# Tuning a nanobody against a Parabacteroides nucleotidyltransferase family protein

The chemical problem at this site was to cover greasy side chains while accommodating the charged groups among them. The target, a nucleotidyltransferase family protein from Parabacteroides (possibly one domain of it), presented helical leucines and a tryptophan alongside acidic residues, a lysine and exposed strand backbone. All structures and binding outcomes here were computed by a model, and none was measured.

Target sequence: MYIQQAIRKDVNRFTTICREHGIKTLYAFGSSVTDQFNPETSDIDLLVEMEDMEPMERGEKLLSLWDKLEAFFHRKVDLLTQKATTNPFLLQSINVTKLLLYDNQRKKVLI

Starting nanobody: QVQLQESGGGLVQAGGSLRLSCAASERAFSSYAVGWFRQGPGKEREFAAAISRDGGRTYYADSVKGRFTISRDNDKNTVYLQMNSLKPDDTAVYYCAAGILFGSLSARYPDLYDYWGQGTQVTVSS

Modelled complex:
Amino acid sequence: MYIQQAIRKDVNRFTTICREHGIKTLYAFGSSVTDQFNPETSDIDLLVEMEDMEPMERGEKLLSLWDKLEAFFHRKVDLLTQKATTNPFLLQSINVTKLLLYDNQRKKVLI
Amino acid sequence: QVQLQESGGGLVQAGGSLRLSCAASERAFSSYAVGWFRQGPGKEREFAAAISRDGGRTYYADSVKGRFTISRDNDKNTVYLQMNSLKPDDTAVYYCAAGILFGSLSARYPDLYDYWGQGTQVTVSS
Repeated sequence: MYIQQAIRKDVNRFTTICREHGIKTLYAFGSSVTDQFNPETSDIDLLVEMEDMEPMERGEKLLSLWDKLEAFFHRKVDLLTQKATTNPFLLQSINVTKLLLYDNQRKKVLI
Repeated sequence: QVQLQESGGGLVQAGGSLRLSCAASERAFSSYAVGWFRQGPGKEREFAAAISRDGGRTYYADSVKGRFTISRDNDKNTVYLQMNSLKPDDTAVYYCAAGILFGSLSARYPDLYDYWGQGTQVTVSS
């Protein structure tokens, strides 16, 4: 899978990005975890859960995270938050393919 | 709080053009992605187009791609929707919406936007 290979190239940088932005969990989903991924044209679909923090700080960290993840993967990233899981069509789409990438309890990348 | 005001709707013949505007009073408007949604008679609200906070990314529904162009002028706190080659099926109330969104997937879902305008009617006669 493209996303696992991309992270494995620089696990330390990816882990640092996740730790610096107050991430509780990060999942990949959609085409980025399937054989339908096109390395030249496909976006990376991610679902993030942030640790509790002040709303202004949360917003700033989400924007920074989005920028850093696009730089890391060298492509467009769709970064969804837990708000997206309140939409039943998005939640169903996410749950079919989701793959855990980072879990704060272990302070490490899980691939 | 962001207050949004749509304008530029009206009646137009098929094949014609209209330009919609979505103006905001809040200077922080440049921190928001903006989407245009439309609701035809007896239909659910559907995505038409969206633009990222800096204008660098645009997204379109397949039904409007090639005919509609979204743009923004952050100095004027305004987002525009240029609608060309209009069809009777484009008849709808058009709403602009603003949210803190990160990519094309979230931009397509109306319930992920935080602020909404009142809507402007576009009617395309055959």

Numbering runs sequentially along each chain and follows no antibody scheme. Every substitution was in the nanobody, and each trial was built on and compared with the working design, the best one up to that point.

## 1. Tyr109 to Gly and Tyr113 to Asp

In CDR3, Tyr109 rested against target Asn87 and Leu90, while Tyr113 grazed target Lys83. Predicted affinity fell sharply, and the model could not place the variant reliably. Removing two aromatic rings may have cost both packing and loop support.

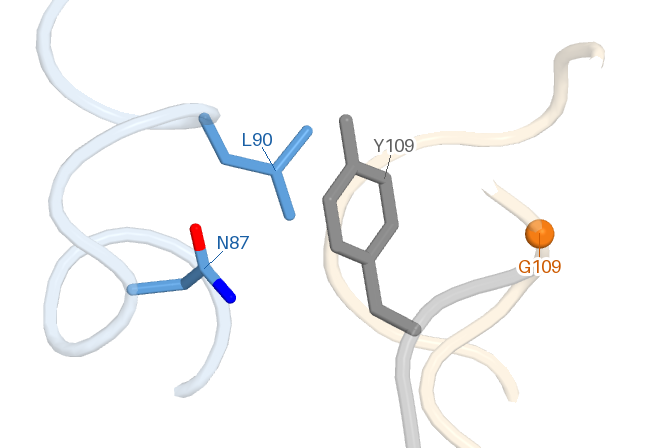
Tyr109 to Gly, laid onto the earlier pose near target Asn87 and Leu90, with the old side chain gray, the new residue orange and target residues blue. Dashes in these pictures mark polar contacts in a single prediction; some don't hold up in repeat predictions, and the text doesn't count them.

## 2. Phe102 to Met and Gly103 to Ile

Phe102 in CDR3 contacted target Leu62, Leu63, Trp66 and Leu79, and made a backbone hydrogen bond with Leu79. Gly103 lightly touched target Trp66, Val77 and Asp78. The pair was expected to reduce affinity greatly. The pose shifted, Met102 lost the Leu63 contact and the backbone bond, and binder residues 104 and 105 lost their backbone bonds to target Asp78. Ile103 may have crowded the strand, though the two effects could not be separated.

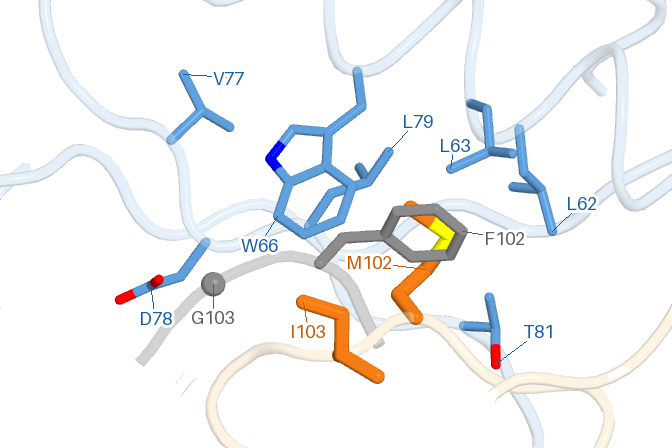
Phe102 to Met and Gly103 to Ile, near target Leu62, Trp66, Asp78 and Leu79.

## 3. Arg53 to Tyr

Arg53 in CDR2 lay against target Leu63. Predicted affinity rose, and Tyr53 entered the working design. It kept that contact, added target Trp66 and hydrogen-bonded to target Asp67. A ring with a polar tip probably suited this boundary between hydrophobic and acidic surface.

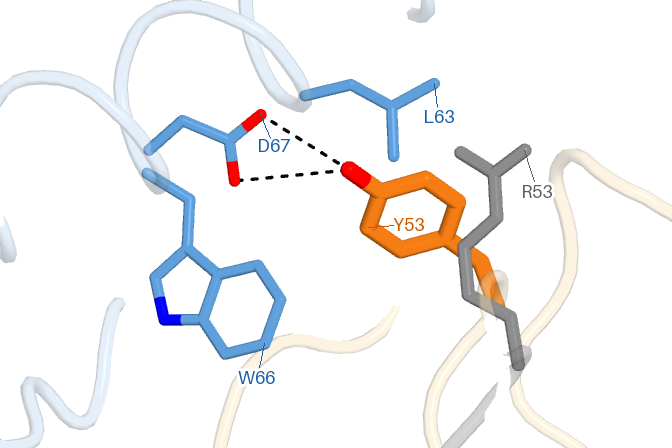
Arg53 to Tyr, with target Leu63, Trp66 and Asp67.

## 4. Phe102 to Pro and Asp111 to Asn

Phe102 occupied the hydrophobic patch around target Trp66, and Asp111 in CDR3 hydrogen-bonded to target Asn87. By the model, this variant was less likely to bind. Pro102 kept the backbone bond but lost target Leu63, while Asn111 switched to target Thr86 and the Lys83 backbone. Binder Tyr53 also lost its hydrogen bond. New contacts from binder Ile100 apparently did not compensate.

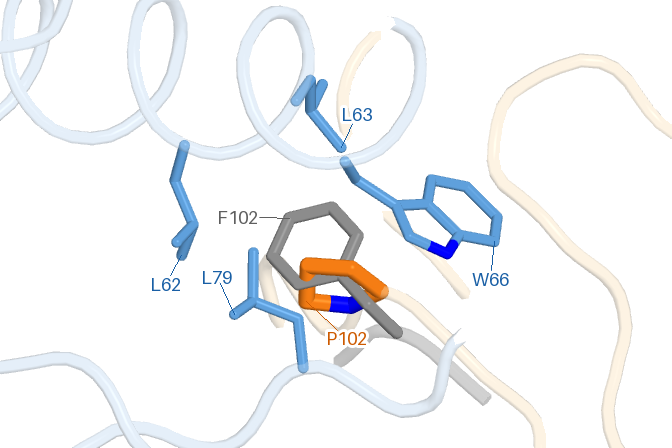
Phe102 to Pro, with target Leu62, Leu63, Trp66 and Leu79.

## 5. Ser31 to Val

Ser31 in CDR1 only brushed target Leu63. Predicted affinity held roughly steady, so the serine stayed. Val31 made firmer contact with that leucine, but the bond from binder Tyr53 to target Asp67 disappeared, perhaps cancelling the gain.

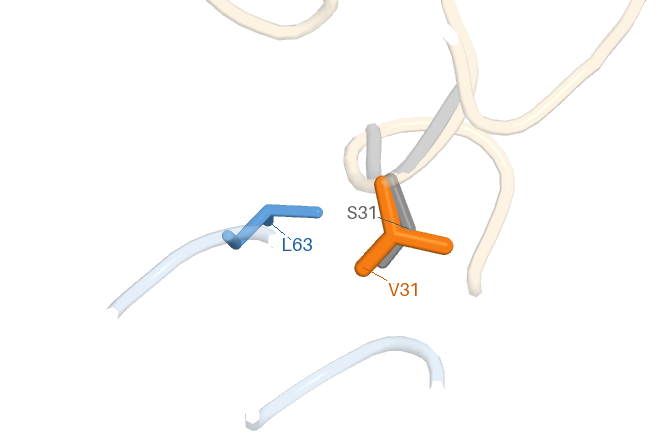
Ser31 to Val, beside target Leu63.

## 6. Tyr109 to Leu

Tyr109 covered target Asn87 and Leu90. The substitution left predicted affinity essentially unchanged and was not kept. Leu109 retained only Leu90, suggesting that hydrophobic cover there mattered more than the ring or its hydroxyl.

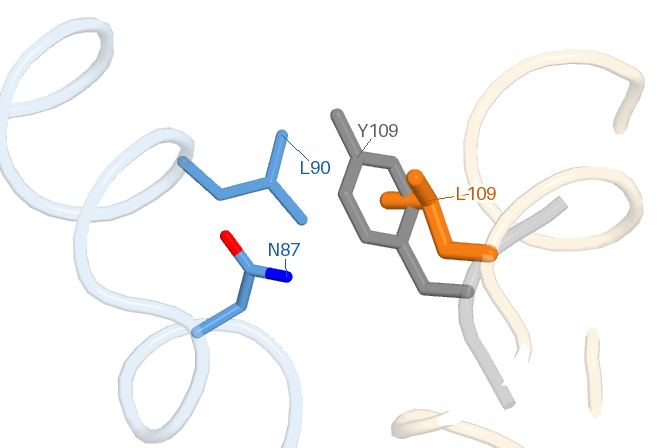
Tyr109 to Leu, with target Asn87 and Leu90.

## 7. Arg57 to His

Arg57 in CDR2 formed a salt bridge with target Glu70 and leaned against target Lys76. Histidine was expected to enhance affinity and was carried forward. It hydrogen-bonded to Glu70, kept the Lys76 contact and added target Trp66. The compact ring probably combined packing with polar bonding while putting less positive charge beside the lysine. The gain came even though binder Asp54 now sat near the like-charged target Asp67.

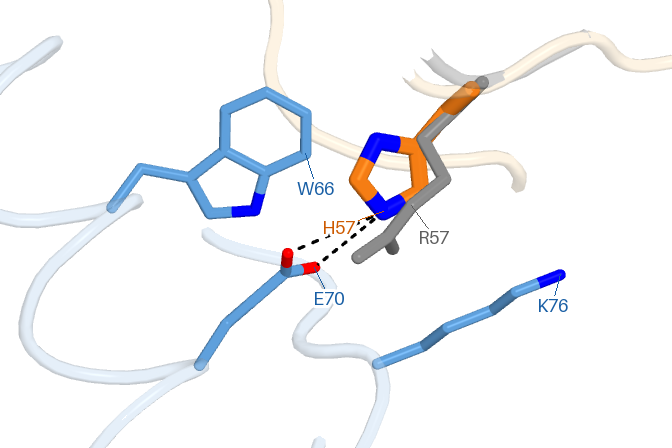
Arg57 to His, with target Trp66, Glu70 and Lys76.

## 8. Ser106 to Lys and Asp114 to Glu

In CDR3, Ser106 made slight contact with target Leu80, and Asp114 formed a salt bridge with target Lys83. Predicted affinity decreased steeply. No dependable pose emerged, so contacts could not show which of the longer side chains was responsible.

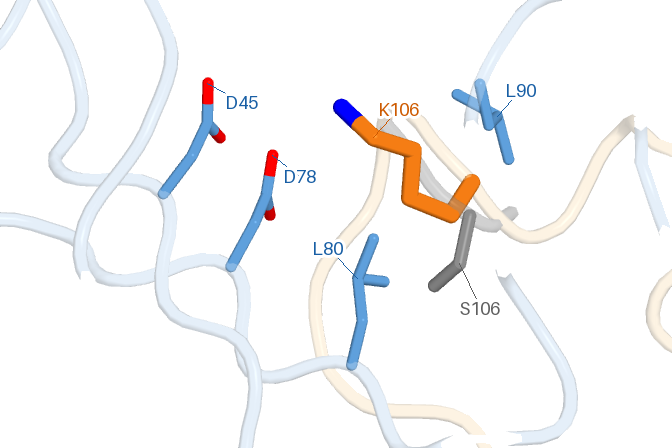
Ser106 to Lys, near target Asp45, Asp78, Leu80 and Leu90.

## 9. Tyr59 to His

Binder Tyr59 in CDR2 just reached target Trp66. With histidine, predicted affinity fell. His59 made no stable target contact, and in the shifted pose binder Ser52 and Tyr53 lost Trp66, with Tyr53 also giving up its bond to target Asp67. Tyr59 may have helped position CDR2 despite touching little itself.

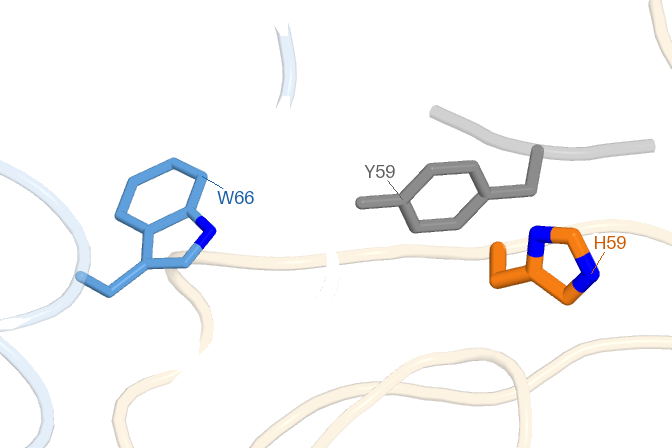
Tyr59 to His, near target Trp66.

## 10. Phe102 to Leu and Ser104 to Asp

Phe102 contacted target Leu62, Leu63, Trp66 and Leu79, while the backbone of Ser104 in CDR3 bonded to target Asp78. Predicted affinity increased, and both substitutions joined the working design. Leu102 gave up Leu63, both positions kept their backbone bonds, and binder Ile100 gained contact with Leu62. The loop may have settled more comfortably, but neither substitution could be credited alone.

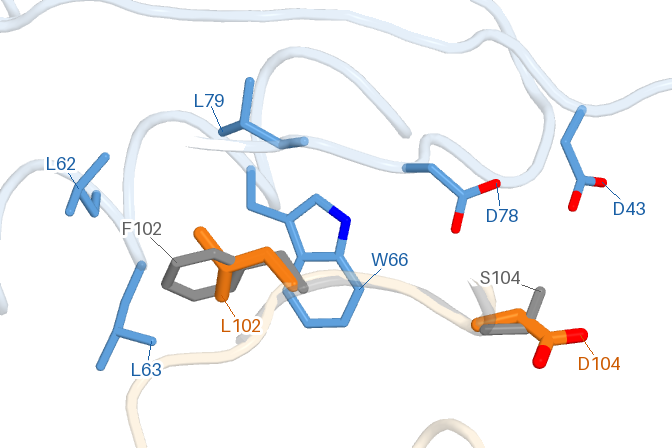
Phe102 to Leu and Ser104 to Asp, near target Leu62, Trp66, Asp78 and Leu79.

## 11. Leu112 to Trp

Leu112 in CDR3 sat against target Lys83 and Ala84, with a backbone hydrogen bond to Lys83. The model rated the variant much less likely to bind. Trp112 reached target Leu80 but lost that bond, and binder Tyr109 came away from target Asn87 and Leu90. The bulky indole probably displaced this part of the loop.

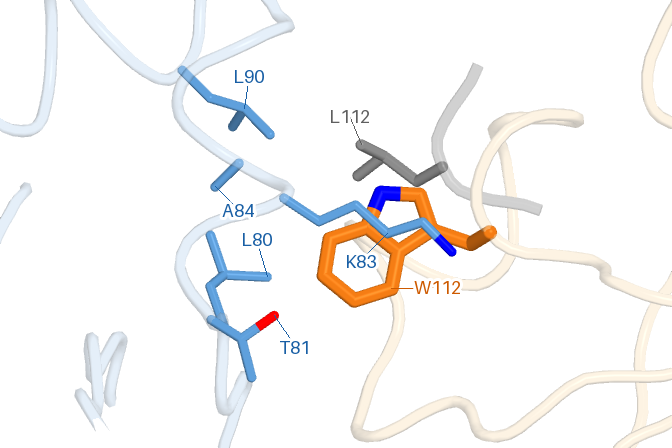
Leu112 to Trp, with target Leu80, Lys83, Ala84 and Leu90.

## 12. Leu102 to Lys and Leu112 to Ile

Leu102 nestled among target Leu62, Trp66 and Leu79, and Leu112 met target Lys83 and Ala84. A large fall in predicted affinity followed, and the binding arrangement became uncertain. Burying a charge at 102 was a plausible cause, although the branching of Ile112 could also have contributed.

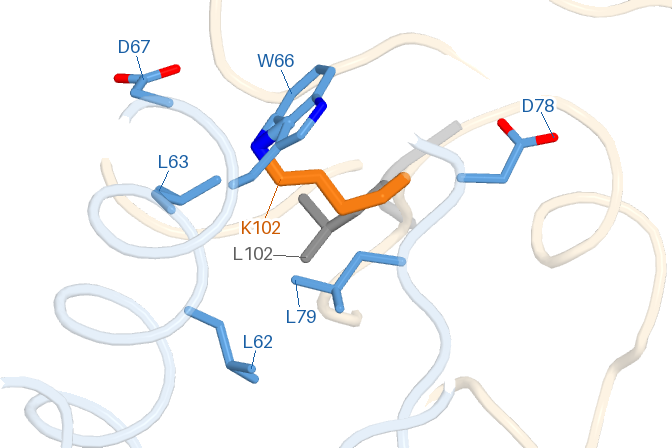
Leu102 to Lys, near target Leu62, Trp66 and Leu79.

## 13. Gly103 to Ser

Gly103 skimmed target Trp66, Val77 and Asp78. Serine was expected to reduce affinity severely. It hydrogen-bonded to Asp78 and touched target Leu80, but binder Asp104 and Leu105 both lost their backbone bonds to Asp78. Asp104 also gained a salt bridge with target Lys76 while approaching Asp78's negative charge. Even a small side chain seemed to disturb the loop's fit.

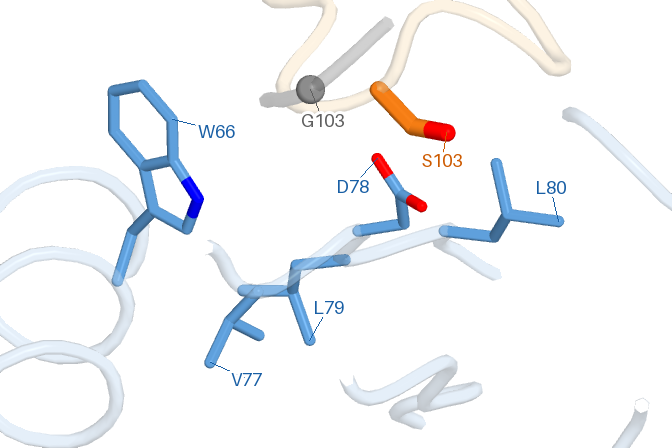
Gly103 to Ser, with target Trp66, Val77, Asp78, Leu79 and Leu80.

## 14. Ser31 to Met and Gly103 to Asn

Ser31 had marginal contact with target Leu63, as did Gly103 with target Trp66, Val77 and Asp78. Predicted affinity again fell a long way. Met31 reached target Met56, Gly59, Glu60 and Leu63, and Asn103 bonded to the target Leu79 backbone. However, the same two backbone bonds to Asp78 vanished as with serine, making position 103 the likelier cause.

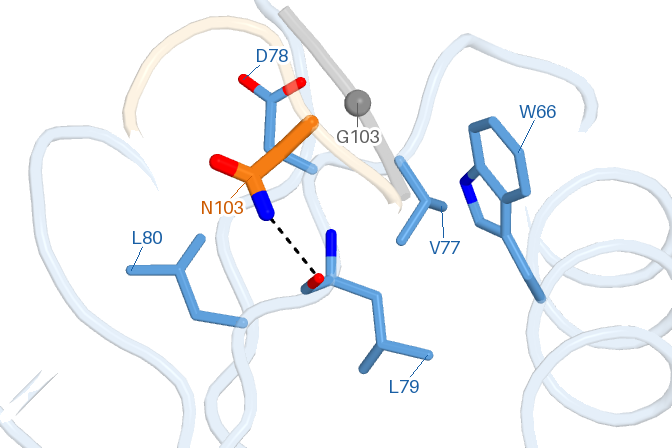
Gly103 to Asn, with target Trp66, Val77, Asp78, Leu79 and Leu80.

## 15. Asp104 to Glu

Asp104 engaged target Asp78 through its backbone. The model saw little difference in affinity, and aspartate was retained. Glu104 preserved the bond, though it approached the like-charged target Asp43. The backbone probably mattered more here than side-chain length.

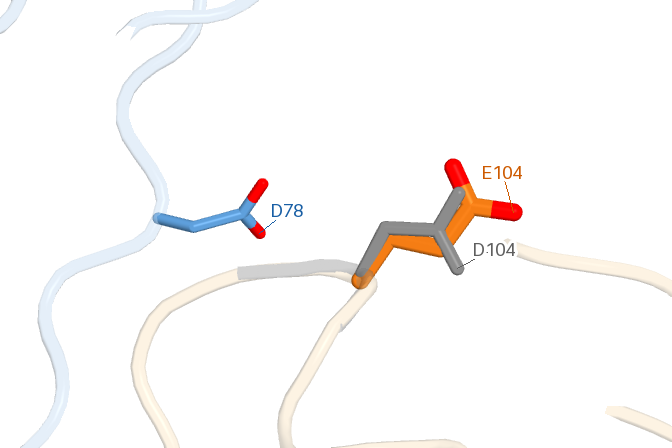
Asp104 to Glu, beside target Asp78.

## 16. Tyr109 to Trp

Tyr109 still lay across target Asn87 and Leu90. Predicted affinity stayed about level, so the working design kept tyrosine. Trp109 held both contacts and added target Phe89. Together with the leucine result, this suggested that covering Leu90 was sufficient.

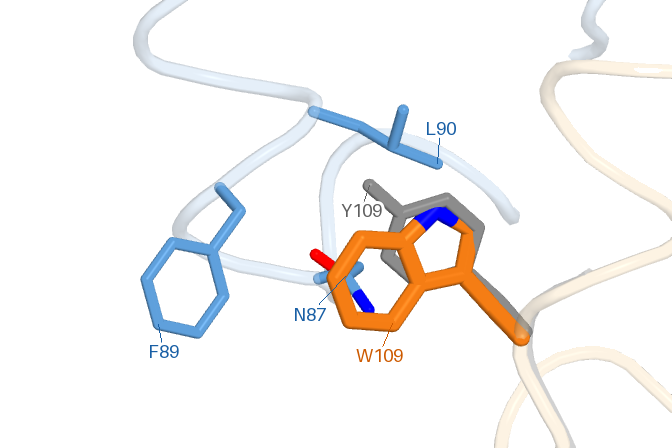
Tyr109 to Trp, with target Asn87, Phe89 and Leu90.

## 17. Leu102 to Gln

Leu102 filled the space between target Leu62, Trp66 and Leu79. With glutamine, predicted affinity decreased. The backbone bond survived, but the side chain contacted target Leu63 and Trp66, leaving Leu62 and Leu79. A polar amide was probably a poor match for those leucines.

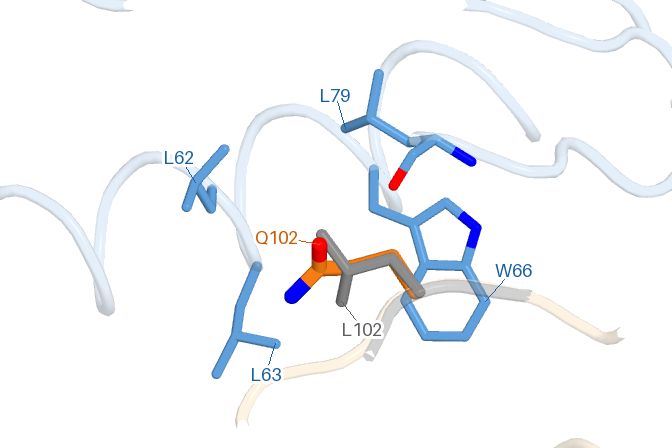
Leu102 to Gln, with target Leu62, Leu63, Trp66 and Leu79.

## 18. Gly103 to Val

Gly103 passed close to target Trp66, Val77 and Asp78. Valine made binding far less likely, by the model, and no convincing pose was found. Every replacement at this position had now fared badly, suggesting a need for glycine's tiny size or its backbone freedom.

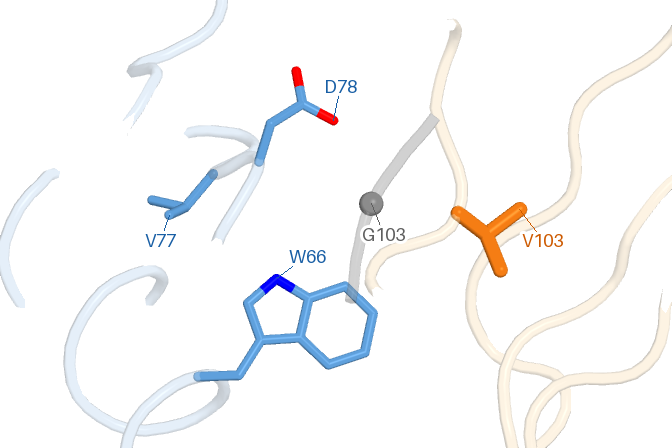
Gly103 to Val, laid onto the earlier pose near target Trp66, Val77 and Asp78.

## 19. Ile100 to Trp and Leu105 to Gln

In CDR3, Ile100 touched target Leu62, while Leu105 contacted target Phe29, Asp78, Leu80 and Leu90. Predicted affinity fell heavily. Trp100 moved to target Gly59 and Leu63. Gln105 kept its backbone bond to Asp78, but its packing shrank to Leu90. Lost hydrophobic contact was a likely cause, though neither substitution was tested alone.

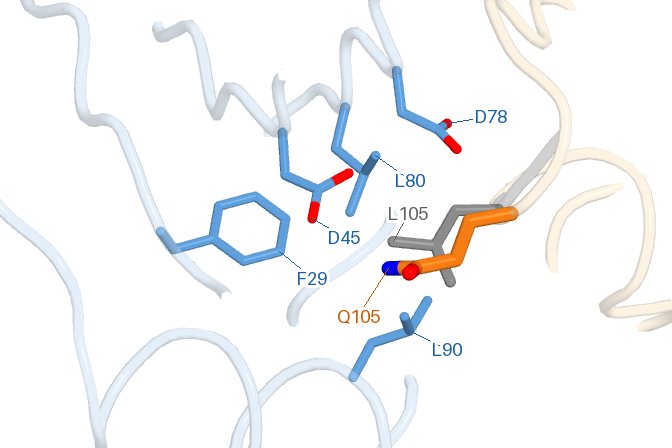
Leu105 to Gln, with target Phe29, Asp45, Asp78, Leu80 and Leu90.

## What the predictions favor

The best design came from trial 10 and carried Tyr53, His57, Leu102 and Asp104. Its predicted affinity was far above that of the start, and its interface was modelled with confidence.

Final nanobody: QVQLQESGGGLVQAGGSLRLSCAASERAFSSYAVGWFRQGPGKEREFAAAISYDGGHTYYADSVKGRFTISRDNDKNTVYLQMNSLKPDDTAVYYCAAGILLGDLSARYPDLYDYWGQGTQVTVSS

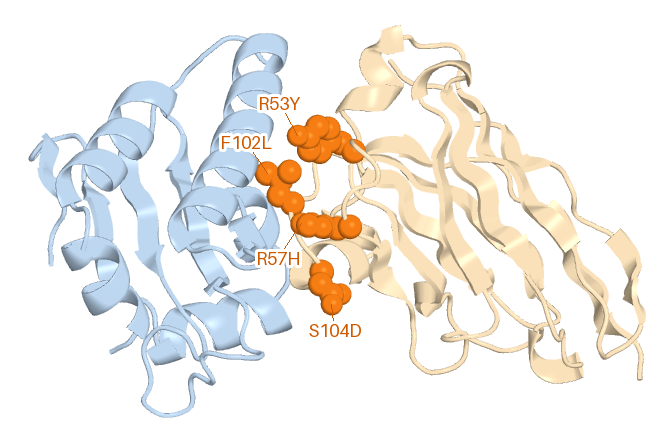
The whole final complex, with the target pale blue, the binder pale orange and side chains that differ from the start as orange spheres.

In CDR2, the predictions favored rings with polar groups: Tyr53 and His57 lay against target Trp66 while bonding to target Asp67 and Glu70. Binder Tyr59 appeared to support them.

In CDR3, they favored a hydrophobic residue such as leucine at 102, glycine at 103, and backbone bonds from 102 to target Leu79 and from 104 and 105 to target Asp78. Leu105 covered target Phe29, Leu80 and Leu90. Position 104 accepted either acidic residue, and 109 accepted tyrosine, leucine or tryptophan over Leu90. Binder Asp111, Leu112 and Asp114 held target Asn87, Ala84 and Lys83, though the two aspartates were never changed alone.

The predictions argued against any side chain at 103, polar residues at 102 and probably 105, and tryptophan at 112. Extra contacts did not pay when they came at the cost of the backbone hydrogen bonds seating CDR3 on the target.